# A nanobody against the tryptophan site of ACOT12

A tryptophan on a strand of human acetyl-coenzyme A thioesterase (ACOT12) was the landmark of this site, with acidic residues close by and a helix off to one side. The binder was a 124-residue nanobody, changed in rounds, each built on the best design so far, the baseline. All structures and outcomes here were computed, and none was checked by experiment.

Target sequence: CIHWDISKQASLSDSNVEALKKLAAKRGWEVTSTVEKIKIYTLEEHDVLSVWVEKHVGSPAHLAYRLLSDFTKRPLWDPHFVSCEVIDWVSEDDQLYHITCPILNDDKPKDLVVLVSRRKPLKDGNTYTVAVKSVILPSVPPSPQYIRSEIICAGFLIHAIDSNSCIVSYFNHMSASILPYFAGNLGGWSKSIEETAASCIQFLENPPDD

Starting nanobody: QVQLVESGGGLVQAGGSLRLSCAASGRTFSSYAMAWFRRAPGKEREFVAAISWRGGSTFYTDSVKGRFTISRDHAKNTVSLQMNSLRPEDTAVYYCAAQTYKSYYRYEEEYDYWGQGTRVTVSA

Computed backbone of the complex, before any changes:
């Protein structure tokens, strides 16, 4: 996990975006589920499971980008997030967030401190990027109320198809500790991912009035 | 509750300078991000500049970059906008605004508190 350093903000932001793009460009992704508008891929590397959820969305790419890059709205569609609050505006395209997650079993709830880095397509491009990674921020240290957790690399690549539709790809580089937990319940895990993806599509196609 | 009062507006010739000030009163001001917006005659209110109170990062609309500087004074609970190289198109009522750190700094609907505005007129 990288220590946050405002003097290196631009390089950390670029590194965040590059990590997501490198994850998406890896070879060996295998389709594990295909339903209607949703395709789920997995990539297993040693002890790491990575997930790619591809969603076909009837919404312009620029609107999907605006909605997905605003993490304060994430809890409206993603049940894995309880709250997402802005810690600070770092640059025009980068923000620090504090995120809390639901309690599972009897454990304390988890929290995260993340850098969200956003990129619009280059002049002739059609892909928007929302990259997320955990950082160590001394002004928001771990607290006894939460188990401070880590996102290594996650985010969205949003590819415009036409003026009214896009493909939204979500990526998450999961830690090795997740693999044993999900191995015995893959069918249930895949269904949960499908339901979250469907909720995402509905949110993007029917955004709240703001 | 935060109350914002702008000052420093007036008439200035093109190429001149003005410094606007926004005094904040009320409870803990350090919990807010601050911005300046402006409304030119016959136009909608538009974003000018914002400052992150915590980290001190500054943000500007393209038309004022290099000419305007937003700054803060934590001891006095004030935010200032230094406006240099003024042009006739900078003529507007300028508003100070505050928000509790939402996702976007440039949209007026994200700001919860507003001053009454101070008029700036730049003559050719």

Numbering runs sequentially along each chain and follows no antibody scheme. At the start, the target's W89 was surrounded by binder residues from all three loops: A33 of CDR1, F59 of CDR2, and Q99, Y101 and Y105 of CDR3. CDR2 also hydrogen-bonded to target D88, while CDR3 reached target R66, D70 and E92.

## CDR3 between strand and helix

Round 1 combined R27F, Y101R and Y107S. R27, in CDR1, had no lasting contact with the target, Y101 lay against target V86 and W89, and Y107 rested on target R66. The predicted outcome for engagement of the target was a large loss. The variant could not be placed reliably, so its contacts were unreadable. Removing two interface aromatics together was a plausible cause, though neither could be singled out.

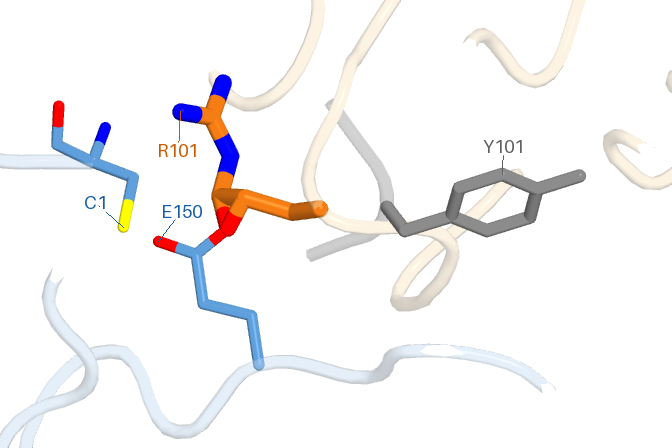
Y101R with target C1 and E150, the old binder laid onto the new pose, showing the old side chain in gray, the new one in orange and target residues in blue. The close-ups each come from a single predicted structure, whose polar contacts are dashed; only those that persist from model to model count as bonds in the text.

Round 2 paired R27F with Y104F. Y104 hydrogen-bonded to the backbone of target R66 and leaned on target D70 and R118. In this variant, the binder's modelled hold on the target was about the same, and neither change was kept. F27 stayed out of contact, and F104, lacking the hydroxyl, lost the hydrogen bond but packed against R66 and R118. CDR2 meanwhile traded hydrogen bonds to target I87 and D88 for packing through W53, so gains and losses may have cancelled.

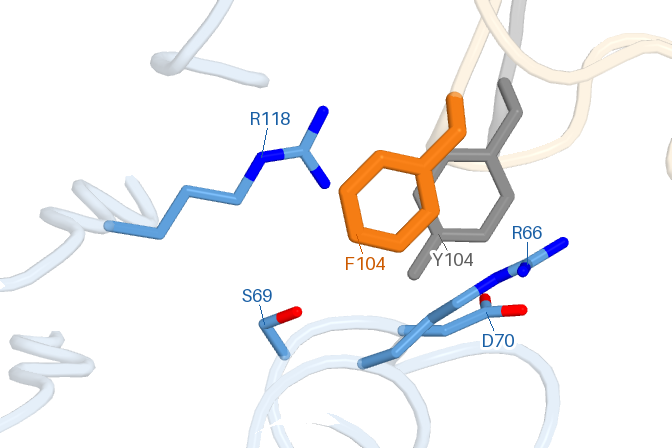
Y104F with target R66, S69, D70 and R118.

Round 3 tried S57N, Q99M and Y105W. S57, in CDR2, only grazed target W89 and V90, Q99 sat against W89, and Y105 spanned W89 and E92. With these introduced, predicted affinity fell sharply. No dependable pose emerged. Altering three neighbors of the tryptophan at once may have spoiled the fit around it.

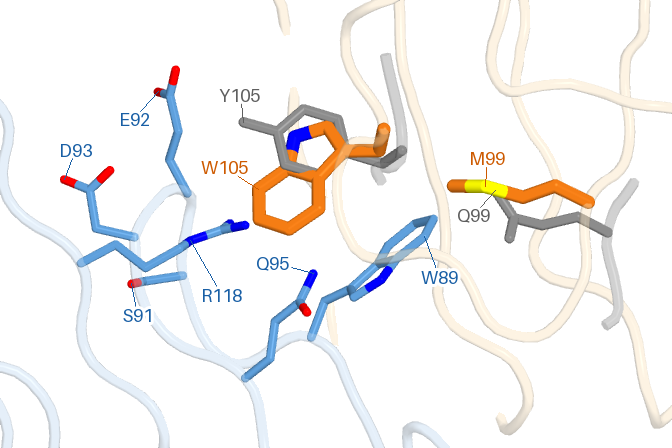
Y105W and Q99M with target W89, S91, E92 and nearby residues.

## Around target D88 and W89

Round 4 made S31D, at a CDR1 position with no regular target contact, and S52N, where the CDR2 serine hydrogen-bonded to target D88. The prediction flagged the pair as possibly neutral for affinity, and the baseline stood. D31 found no partner, and the N52 amide preserved the bond to D88. Binder W53 gained contacts with target V86 and I87, perhaps offsetting the hydrogen bonds lost by R54 and G55.

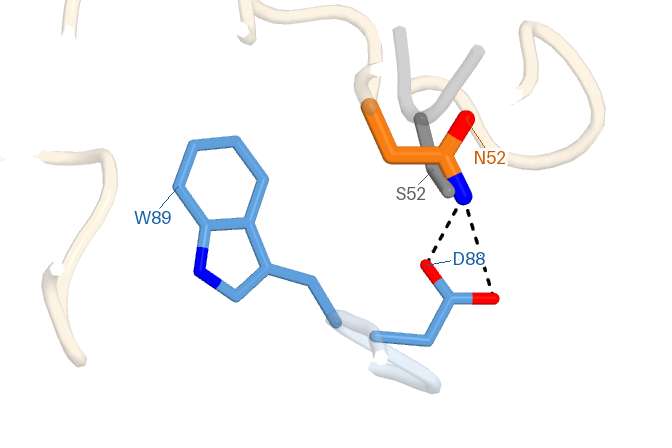
S52N with target D88 and W89.

Round 5 brought together R27F, Q99L and Y101R, replacing the noncontacting CDR1 arginine and two CDR3 residues that flanked target W89. For this set, predicted binding probably got worse. The pose was too uncertain to explain why. Y101R had now appeared in two unfavorable variants, but always in company, so its own effect remained unknown.

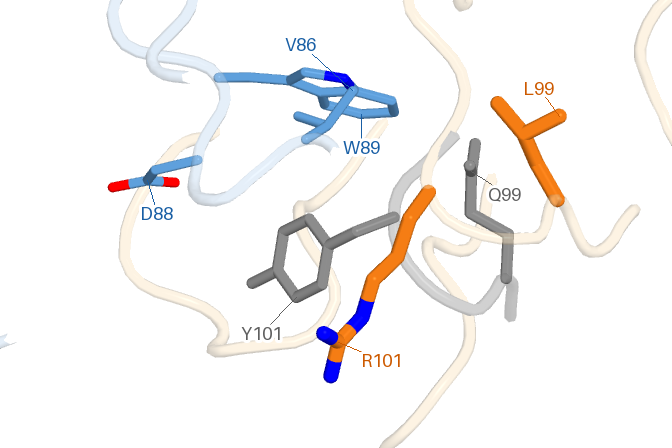
Y101R and Q99L with target V86, D88 and W89.

Round 6 tested A50T alone, at a CDR2 alanine that just brushed target W89. The computed outcome for engagement was an improvement, and T50 entered the baseline. The threonine still made only glancing contact with W89. Elsewhere, binder R106 added packing against target E92, and S103 lost a backbone hydrogen bond to target Q95. These shifts did not clearly explain the gain.

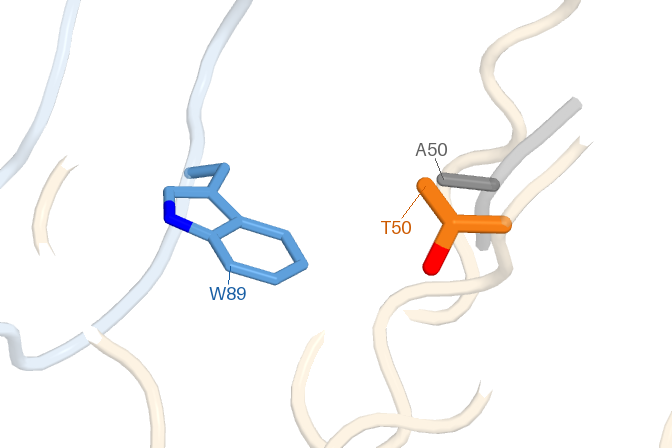
A50T with target W89.

Round 7 made S52R, replacing the serine that bonded to target D88. In this variant, the binder's predicted hold was far weaker, with no trustworthy pose. An arginine beside an aspartate looks attractive on paper, but serine and asparagine had both reached D88 with short side chains. Most likely there was no room for such a long one.

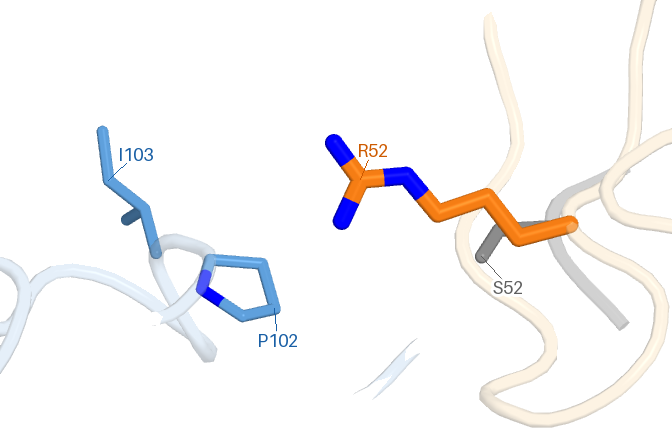
S52R with target P102 and I103, the old binder laid onto the new pose.

Round 8 combined G56T, at a CDR2 glycine with no settled contact, and Y105W, at the tyrosine lying across target W89 and E92. With both introduced, modelled affinity fell. Yet T56 and S57 hydrogen-bonded to target D88, and W105 extended its packing to target S91. Against that, S52 lost its bond to D88 and R106 its packing on E92. The larger ring or the loss of glycine's flexibility may have strained a loop, but the contacts did not settle it.

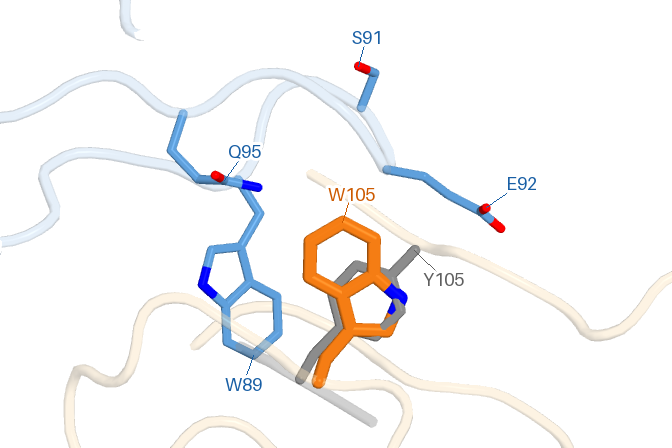
Y105W with target W89, S91, E92 and Q95.

Round 9 changed the same glycine alone, as G56S. Here, predicted binding stayed about where it was, and the glycine was retained. S56 merely skimmed target D88. Binder S57 gained a hydrogen bond to the W89 backbone as S52 lost its own to D88, which suggested a reshuffling with little net benefit.

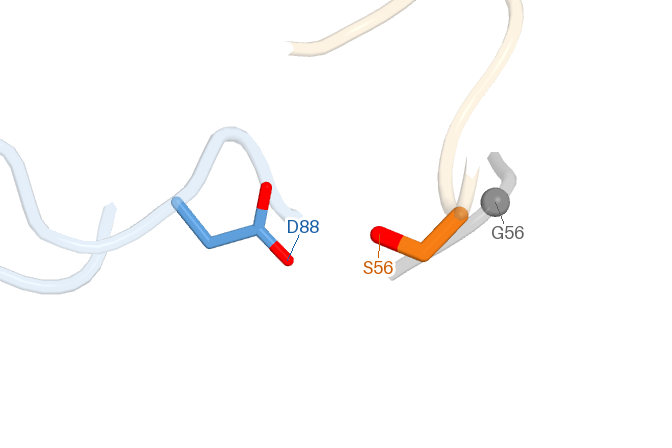
G56S with target D88.

## The CDR3 tyrosines and their neighbors

Round 10 made Y101K, at a tyrosine that in this baseline rested on target W89. The predicted outcome for engagement was an improvement, and K101 was carried forward with T50. The lysine only lightly touched target T72 and V86, but binder T50 now packed against W89 and W53 against V86 and D88, while S52 lost its bond to D88. Removing the ring may have let CDR2 settle closer. That was no general case for positive charge, since the variants containing Y101R had fared poorly alongside their other changes.

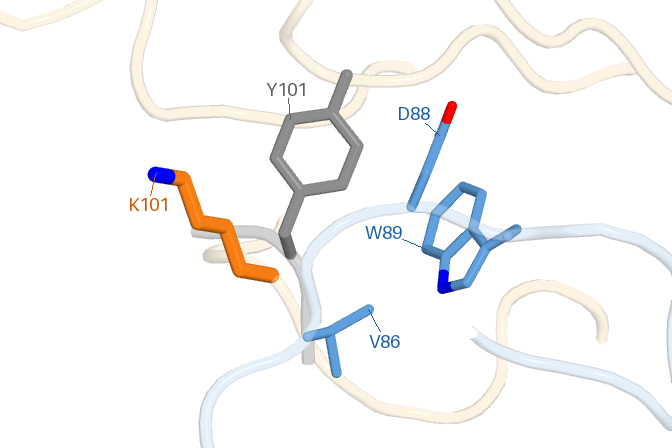
Y101K with target V86, D88 and W89.

Round 11 paired S57K with Y104D. By now S57 hydrogen-bonded to target D88 and the W89 backbone, while Y104 bonded to the R66 backbone and lay against R66, D70 and R118. In this variant, the binder's computed hold was much weaker, and it could not be positioned with confidence. Aspartate would remove the ring and bring negative charge near D70, and lysine could hardly copy serine's short hydrogen bonds. Either might have been responsible.

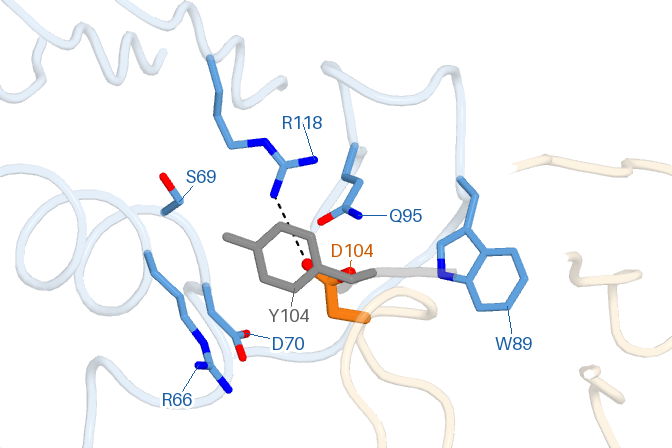
Y104D with target R66, D70, R118 and nearby residues.

## CDR2 along the target strand

Round 12 combined R27F, S52N and Q99M. R27 remained out of contact, S52 now only grazed target D88 and W89, and Q99 lay against W89. With the three introduced, predicted affinity held roughly steady, and the baseline was unchanged. N52 bonded to D88 and packed against W89, and M99 kept its W89 contact. Binder S103 exchanged its hydrogen bond to target D70 for others to Q95 and R118, while W53 and F59 each lost some packing, apparently an even trade.

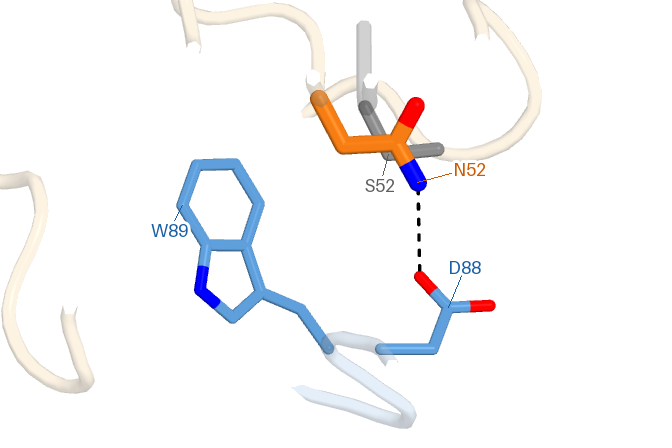
S52N with target D88 and W89.

Round 13 joined S52N, at that same loosely engaged serine, to T50A, which removed the threonine resting on target W89. The prediction flagged an affinity gain, and the pair became the baseline. N52 again bonded to D88 and packed against W89, while A50 scarcely reached the ring. In CDR3, Y104 added a hydrogen bond to the target's D70 backbone, and Y105 reached target S91. Alanine may have left asparagine more room, but neither change was isolated. A50 and N52 had coexisted without benefit in round 4, so the gain may also have depended on K101.

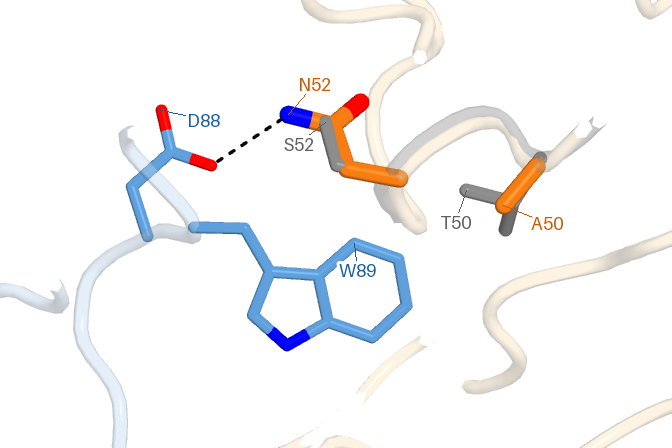
S52N and T50A with target D88 and W89.

Round 14 made F59S, at the CDR2 phenylalanine covering target W89 and V90. With this change, predicted binding got worse, and F59 stayed. S59 made only a faint contact with target E92. Binder A50 and S57 gained packing on W89, but Q99 lost it. A small polar side chain probably could not replace the nonpolar cover the ring had provided.

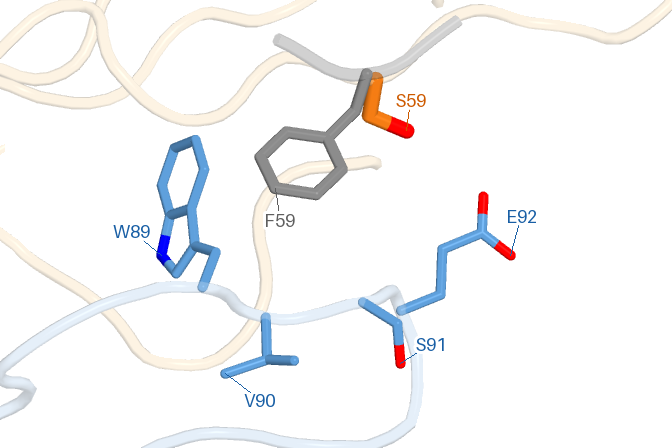
F59S with target W89, V90, S91 and E92.

## The whole interface

The best design came from round 13. It differed from the start only by S52N and Y101K, yet was predicted to bind far better, with a confidently modelled interface.

Final nanobody: QVQLVESGGGLVQAGGSLRLSCAASGRTFSSYAMAWFRRAPGKEREFVAAINWRGGSTFYTDSVKGRFTISRDHAKNTVSLQMNSLRPEDTAVYYCAAQTKKSYYRYEEEYDYWGQGTRVTVSA

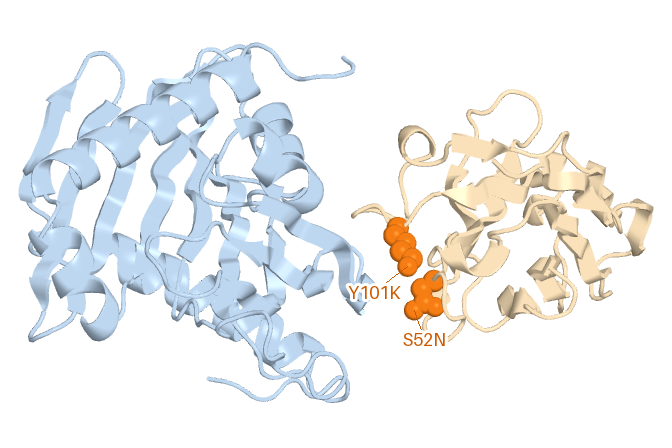
The final complex, with the target in pale blue, the binder in pale orange and the side chains that differ from the start as orange spheres.

The predictions favored a binder that enclosed target W89, using A33, N52, W53, F59, Q99 and Y105, with a backbone hydrogen bond from K102. Position 59 did better with an aromatic ring than with serine. Position 52 suited a short polar side chain able to reach target D88, with asparagine doing best alongside alanine at 50 and lysine at 101. On the helix side, the favored design had S103 hydrogen-bonding to target D70 and Y97, an aromatic at 104 against target R118, and Y107 and the acidic E109 and E110 around target R66. Binder R106 supplied a positive partner for target E92.

The predictions argued most directly against arginine at 52 and serine at 59. With less certainty, because the changes came in groups, they also disfavored tryptophan at 105, arginine at 101, and trading the rings at 104 or 107 for small polar or acidic side chains.